# Mutating a minibinder against a TonB C-terminal domain protein

The target, a TonB C-terminal domain-containing protein from Comamonadaceae: MRFIKTLSCAWAGLLAACGAPGPASTTASVASPGAQPATVAGTGIPIPSSSARAREWSDYKLRAAQRIHAANPGETFAGPLPDPLQSIPVLQVHLNRDGSVRDITVLRTPKQSPQTLEMAMRAIRRAAPFGPVGHLPRPWQFNETFLYNEDLKFQLRSLVEATP

The starting design, an 84-residue, four-helix minibinder: QRRPEDYSDDEFDDLMLAIPFFREAMIRALSADNEEELDAIFRQVEAMIRAAEAEDPEEAREAREYFRVMRERMRRLLRRRAAQ

Structure prediction before any mutation:
């Protein structure tokens, strides 16, 4: 896969350096508090919770990820994502009106370390309830990607995306 | 060499997650909740491919073919998940 080397360099250049492209970083900062870099160092830089309820699903998803992270001490890792990642389960959390978990749907089953699927489900349930959703559009659900390292500790995609 | 549209959905996702250029975009796209979020990811990938065209047009052309399949698959996936 010859194009991979050249395009990887371009990716890095666009994302990291030339322009810290996180062009997003400037845009995200302007857009909303929910876009702040909540570093995965990450107990939690307090995400803006001055509002009692999330106003939209993007904010709710971010707050839910913060709750999952905080509820699972010793099961998360800090720092850059390894390449490759050990396991990448993707889950959809279905919510009752009060923010309790109604069900968890598996969107992607990991091929390696399949026990991480159950670990991710438990991590979600430890953080429940996630706060009421009756004011948000149906369906009452959100998706999350777990990013496991070799030690079977995780980062959450929503928190990583908010950071850069 | 196989064409990107000839992979099964699972094979395609695994392939894209293994390619450093596409890995981060795939991680983001797999848990996208709405069309706006997905479209933002795609604009980023498109910008990256355009930047790469000046350096290696042949590689950029190949990346566009993989990106086309990625867009079609991720939109299909999002719409299935939203309909449930």
């Amino acid at each position: 896969m010859r194009f991979i080397k050249t395009l990887s360099c371009a990716w890095a250049g666009l994302l990291a350096a030339c322009g810290a492209p996180g062009p997003a970083s400037t845009t995200a900062s302007v857009a909303s508090p929910g876009a702040q870099p909540a570093t995965v160092a990450g107990t939690g830089i307090p995400i803006p919770s001055s509002s009692a309820r999330a106003r939209e699903w993007s904010d709710y998803k971010l707050r839910a990820a913060q709750r999952i992270h905080a509820a699972n001490p010793g099961e998360t890792f800090a720092g850059p994502l390894p390449d490759p990642l050990q396991s990448i389960p993707v889950l959809q959390v279905h919510l009752n009106r009060d923010g309790s978990v109604r069900d968890i749907t598996v969107l992607r089953t990991p091929k390696q370390s399949p026990q991480t699927l159950e670990m991710a489900m438990r991590a979600i349930r430890r953080a429940a309830p996630f706060g009421p959703v009756g004011h948000l559009p149906r369906p009452w659900q959100f998706n999350e990607t777990f990013l496991y390292n070799e030690d079977l500790k995780f980062q959450l995609r929503s928190l990583v995306e908010a950071t850069p | 060499q196989r064409r990107p549209e000839d992979y099964s959905d699972d094979e395609f996702d695994d392939l894209m997650l293994a390619i450093p250029f596409f890995r981060e975009a795939m991680i983001r796209a797999l848990s996208a909740d709405n069309e706006e979020e997905l479209d933002a990811i795609f604009r980023q990938v498109e910008a990256m491919i355009r930047a790469a065209e000046a350096e290696d047009p042949e590689e950029a052309r190949e990346a566009r073919e993989y990106f086309r399949v990625m867009r079609e698959r991720m939109r299909r996936l999002l719409r299935r998940r939203a309909a449930q």

The site combined a hydrophobic stretch of the target's N-terminal helix (F3, L7, W11) with a surface of strands and loops (L85, I88, N143, T145, L147), bordered by charged K61, R108, K111, R157 and E161. All structures and effects on binding described here came from prediction, not from experiment.

Each trial mutated the parent sequence, meaning the best binder so far.

## Trial 1

F21->L, I27->S and E37->V were made together. F21 had touched target L7 and W11, I27 lay against target L147 and R157, and E37 sat near the like-charged target E161. Predicted affinity decreased sharply, and the binder could not be placed reliably. Losing the hydrophobic I27 was one plausible cause.

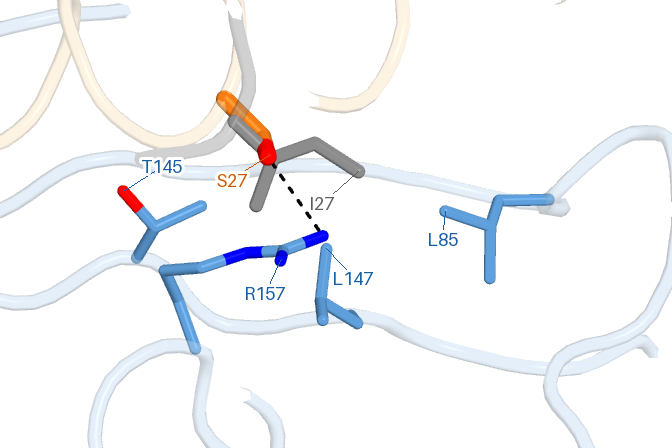
I27->S near target L85, L147 and R157, with the old side chain gray, the new one orange and target residues blue. Throughout, dashed lines are the polar contacts of just the one model drawn; the text goes by what most predictions agree on, which may be fewer bonds.

## Trial 2

Next came R23->M, D33->L and A60->R. R23 had hydrogen-bonded to the target P82 backbone, D33 engaged target K61 and the N143 backbone, and A60 grazed target L7. By the model, this variant was much less likely to bind. No dependable complex emerged, perhaps because methionine and leucine cannot supply those polar bonds.

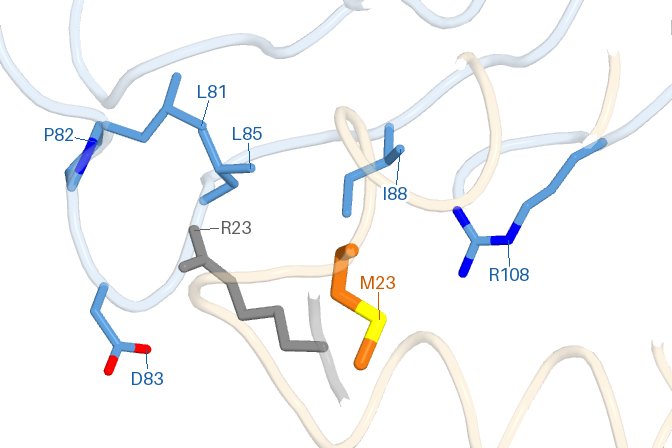
R23->M, laid onto the parent's pose, near target P82, D83 and L85.

## Trial 3

D33->Y replaced the salt-bridge partner of target K61, while M48->V and A52->M changed residues resting on target W11 and L14, and on L7, respectively. The combination was computed to be strongly unfavorable, leaving the binding mode undefined. A second loss involving D33 suggested that its carboxylate mattered, though neither trial isolated it.

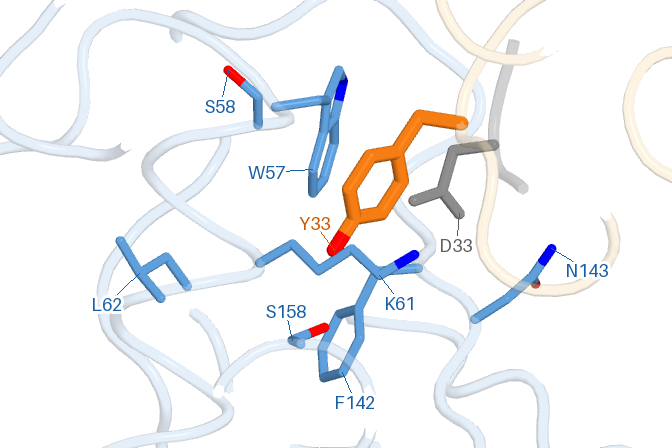
D33->Y, superposed on the parent's pose, near target K61, F142 and N143.

## Trial 4

This trial combined A51->M, A60->E and E62->Y. The alanines had brushed target L14 and L7, respectively, and E62 lay against target F3. Predicted affinity decreased. M51 now packed against target L14 and Y62 against F3, while E60 had no lasting partner. The contacts did not clearly explain the decline.

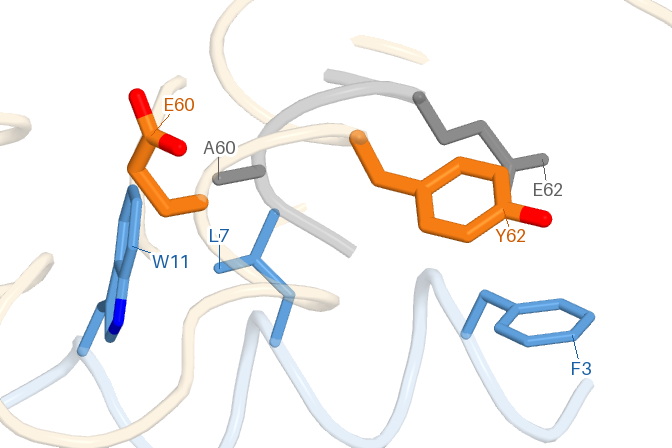
E62->Y and A60->E beside target F3, L7 and W11.

## Trial 5

D33->E alone lengthened the acid that paired with target K61 and hydrogen-bonded to the N143 backbone. Predicted affinity increased, and the variant became the parent sequence.

E33 kept both bonds and added packing against target F142 and N143. Binder I27 reached target L81, and binder S31 traded several contacts for hydrogen bonds to target N143 and R157. The extra methylene probably improved the fit while preserving the charge.

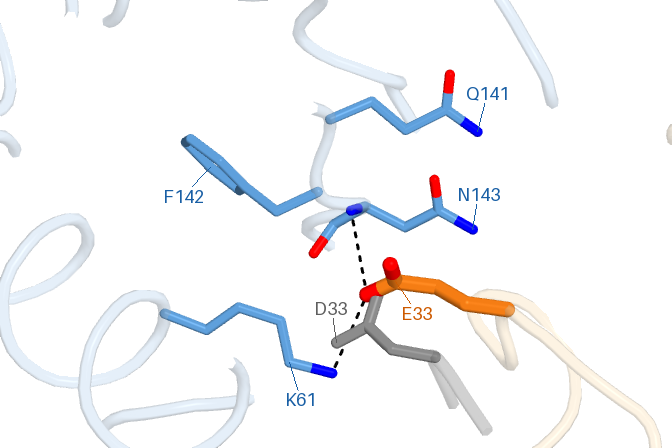
D33->E among target K61, F142 and N143.

## Trial 6

A25->P and L77->I changed positions without stable target contacts, while S31->G removed a hydroxyl bonded to target T145 and R157. The predicted effect was positive, and all three were carried forward.

G31 used its backbone to bond with target N143 and R157, and binder R28 gained a backbone hydrogen bond to R157. Glycine may have allowed a closer approach to the strand, although the other mutations could have contributed.

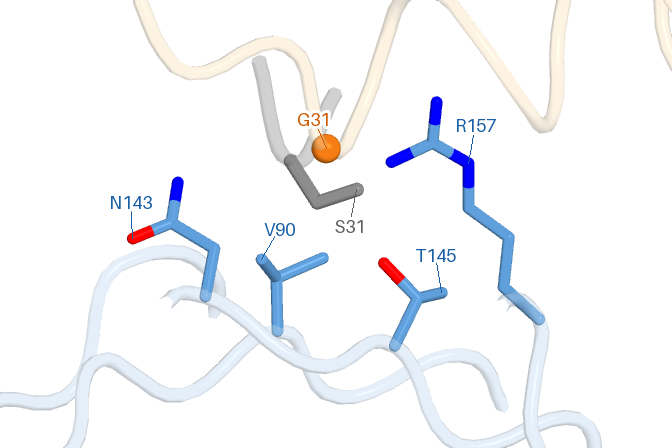
S31->G facing target V90, N143, T145 and R157.

## Trial 7

F21->L was paired with Q44->D. F21 had rested on target L7 and W11, and Q44 on target L15. The model made this variant more likely to bind, so it became the parent sequence.

L21 retained only target W11, and D44 had no persistent partner, leaving the gain unexplained by contacts. Leucine's acceptance here suggested that I27->S or E37->V had driven the loss in trial 1.

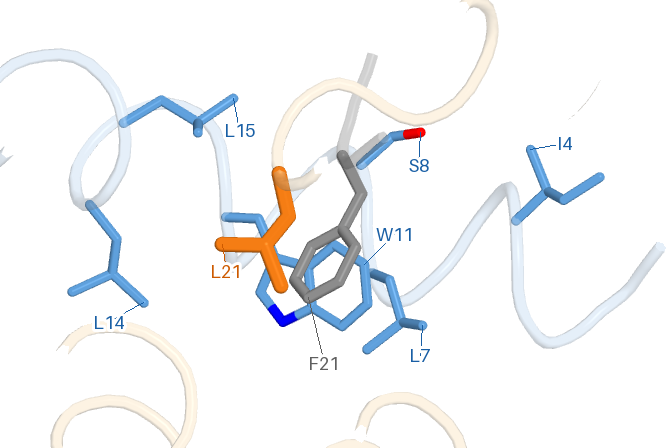
F21->L near target L7, W11 and L15.

## Trial 8

M48->R altered a residue by now disengaged from the target, and E62->Q neutralized one lying on target F3. Predicted affinity was about the same, and neither was kept. The pose shifted, with R48 still unengaged and Q62 skimming target L7, so the charge at position 62 appeared dispensable.

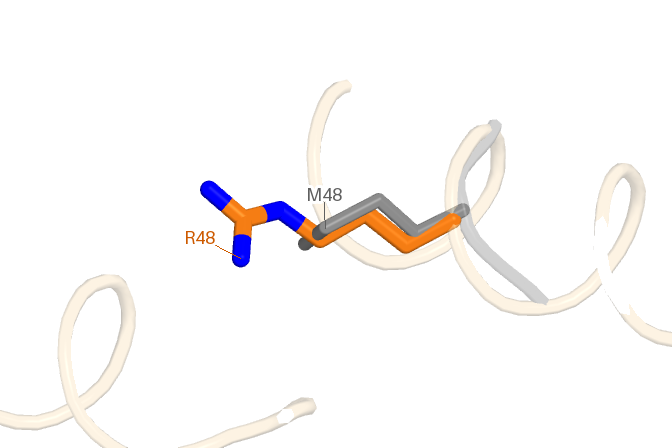
M48->R, with the old binder laid onto the new pose and no target residue close enough to draw.

## Trial 9

D10->N and I19->T changed the neighbors of target K111 and F3, respectively. The pair was computed to be neutral, and the parent sequence stayed. N10 still touched target K111, T19 moved to target I4, and binder L15 met target M1, perhaps an even exchange.

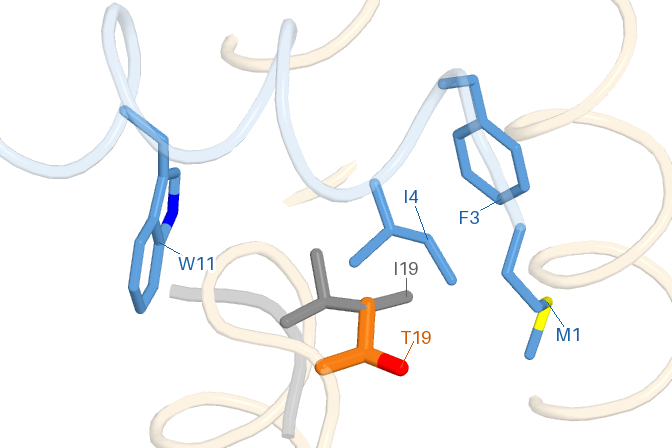
I19->T beside target M1, F3 and I4.

## Trial 10

P20->Q removed a proline resting on target S8, and E59->L an acid loosely touching target F3, T6 and L7. The predicted effect was strongly negative, with no trustworthy arrangement of the chains. Proline may have set the start of helix 2, but the two effects could not be separated.

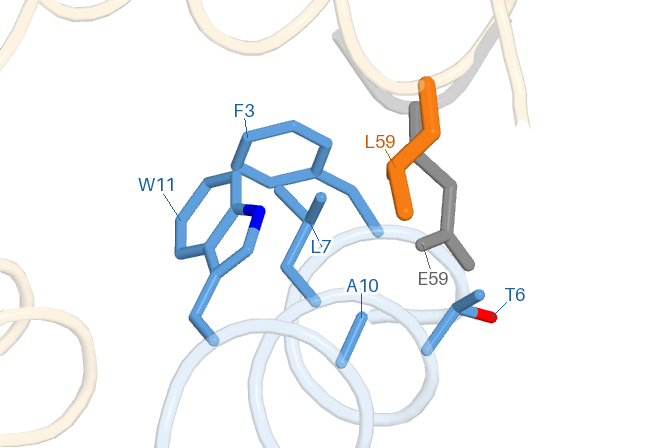
E59->L, overlaid on the parent's pose, near target F3, T6 and L7.

## Trial 11

E24->D shortened a side chain in marginal contact with target L15 and L81. Predicted affinity hardly moved, and the mutation was not retained. D24 made no regular contact, and binder I27 lost target L81 while binder L15 gained target M1. Position 24 seemed peripheral.

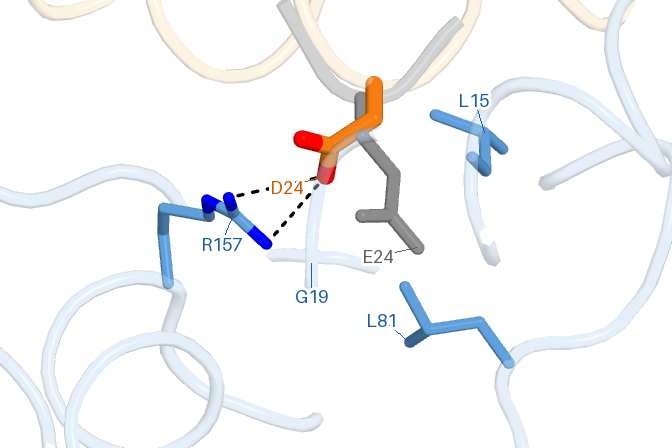
E24->D near target L15, L81 and R157.

## Trial 12

F22->I and A63->V introduced two beta-branched residues. F22 had no consistent target contact, whereas A63 sat against target F3. The variant was far less likely to bind, by the model.

I22 remained unengaged, and V63 met target L7 instead of F3. Beta-branching suits helices poorly, so either mutation might have disturbed the binder's own packing.

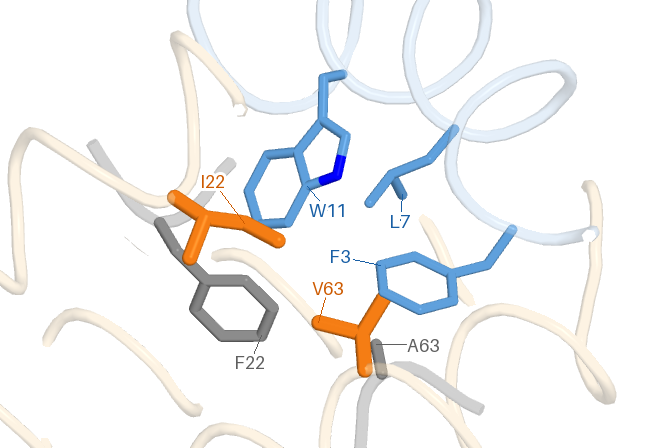
A63->V and F22->I with target F3, L7 and W11.

## Trial 13

E24->A, R28->A and E37->D came together. E24 had grazed target L15 and L81, while R28 and E37 formed salt bridges with target E161 and R157, respectively. The predicted effect was negligible, leaving the parent sequence in place.

Both bridges disappeared, but the pose shifted and binder D10 and D13 made new polar contacts with target K111, possibly compensating.

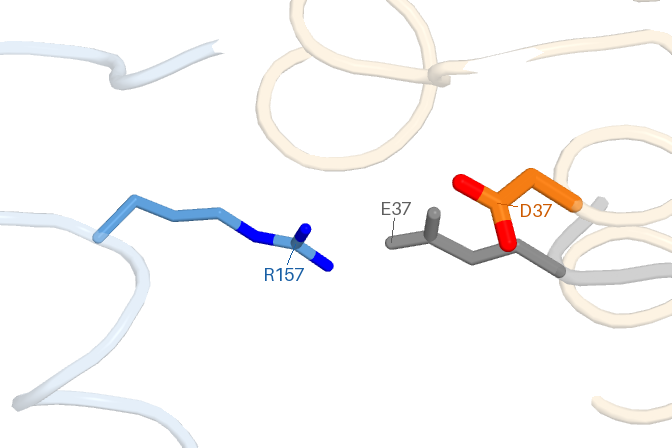
E37->D beside target R157.

## Trial 14

The mutations were L15->V, G31->S and E59->D. Binder L15 lacked a stable partner, G31 made a backbone bond to target N143, and E59 skirted target F3, T6 and L7. Predicted affinity decreased greatly.

Yet S31 regained hydrogen bonds to target T145 and R157, and D59 bonded to the target I4 backbone. The added bonds did not explain a loss, though serine may have cost the close fit of glycine.

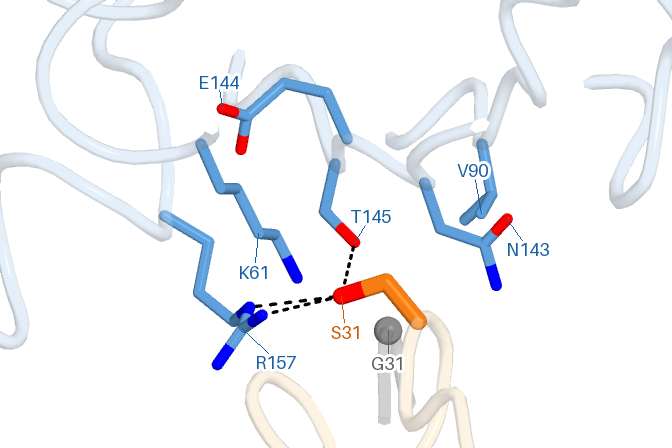
G31->S among target N143, T145 and R157.

## Trial 15

E59->D returned with D10->E, at a contact with target K111, and M48->A, at an unengaged position. The set was computed to be roughly neutral and was not adopted.

In a shifted pose, E10 formed a salt bridge with target K111, A48 touched target W11, and D59 again bonded to target I4. This made E59->D a less likely cause of the preceding loss.

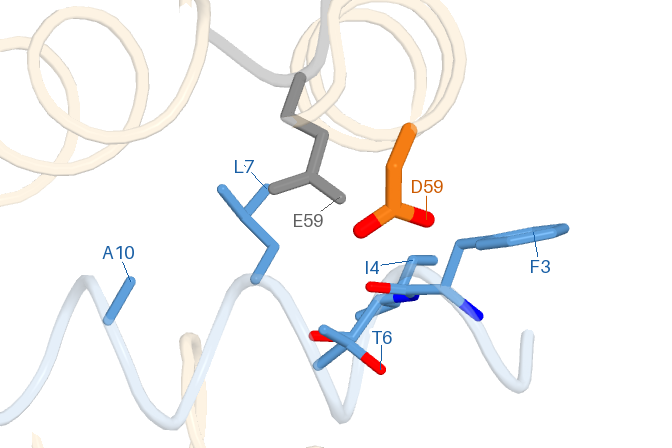
E59->D near target F3, I4, T6 and L7.

## Trial 16

L15->Q put a polar side chain at a binder position without sustained target contact. By the model, binding was about as likely as before, and the parent sequence stood. Q15 also stayed unengaged. That tolerance pointed further toward G31->S as the liability in trial 14.

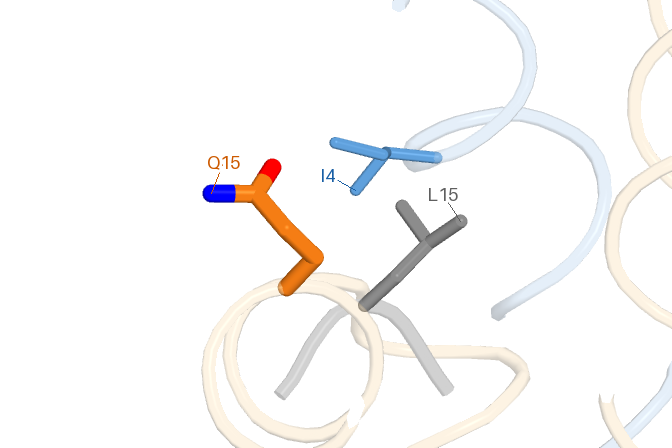
Binder L15->Q near target I4.

## Trial 17

L17->A trimmed a leucine lying on target I88, G31->S changed the backbone partner of target N143, and M48->L replaced the unengaged methionine. Together they were computed to be highly unfavorable.

A17 scarcely reached target I88, S31 bonded to target T145 and R157, and L48 packed on target W11 and L14. Binder E37 lost its bridge to target R157. Serine was again suspect, as was the reduced packing at position 17.

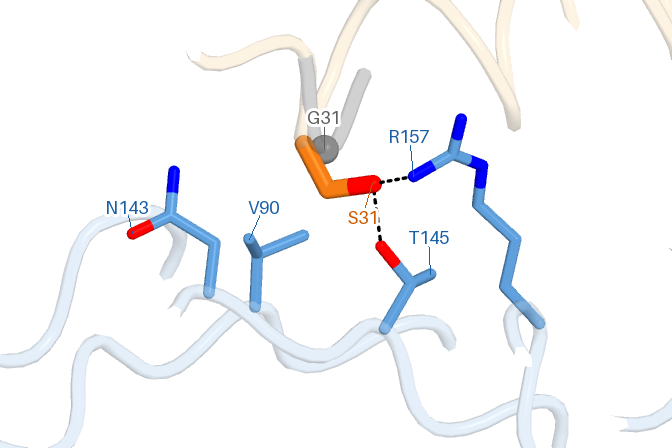
G31->S with target V90, N143, T145 and R157.

## Trial 18

L21->F restored the aromatic ring at a contact with target W11, and P25->L replaced a proline with no steady partner. Predicted affinity decreased steeply.

The binder shifted, F21 met target L15 instead, L25 remained unengaged, and binder E37 lost its bridge to target R157. The larger side chains, or the loss of proline, may have changed how helix 2 was seated.

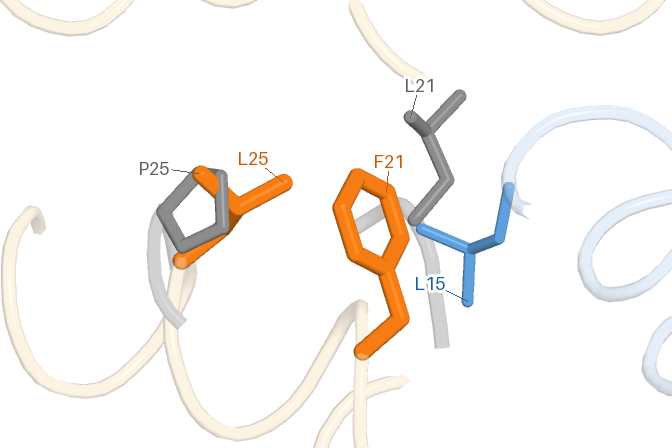
L21->F and P25->L near target L15, with the old binder laid onto the new pose.

## The final design and what the predictions favor

The best design came from trial 7 and carried F21->L, A25->P, S31->G, D33->E, Q44->D and L77->I. Its interface was modelled with confidence, and its predicted affinity was far above that of the start.

Final sequence: QRRPEDYSDDEFDDLMLAIPLFREPMIRALGAENEEELDAIFRDVEAMIRAAEAEDPEEAREAREYFRVMRERMRRILRRRAAQ

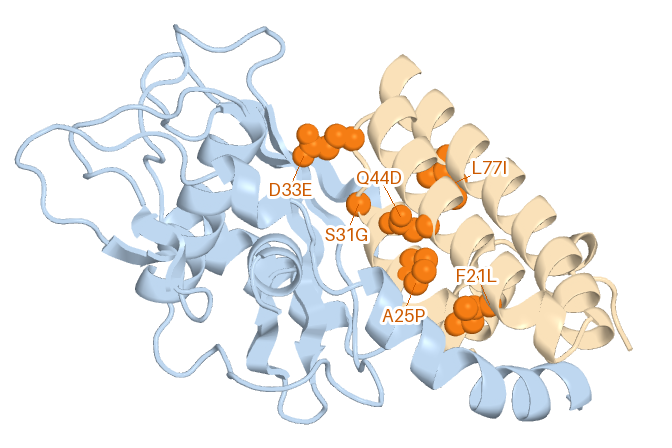
The final complex, with the target pale blue, the binder pale orange and side chains that differ from the start as orange spheres.

At the target's strands, the predictions favored glutamate at binder position 33, reaching target K61 and the N143 backbone. This was the only gain traced to a single mutation. They also appeared to favor glycine at 31, whose backbone joined that of binder A32 in bonding to target N143.

The preferred design placed hydrophobic side chains around this polar anchor: binder I27 on target L81, L85 and L147, binder L17 on target I88, and binder L21 on target W11. It kept a small A63 against target F3, along with P20, F22 and P25 in helix 2, although the evidence for all these came from combined mutations. Binder positions 10, 15, 19, 24 and 48 tolerated change, as did the salt bridges from 28 and 37.

The predictions argued against combinations that removed the acid at 33, restored serine at 31, shrank the hydrophobes at 17 or 27, replaced either helix 2 proline, or put beta-branched residues at 22 and 63. Extra hydrogen bonds alone were a poor guide to predicted affinity.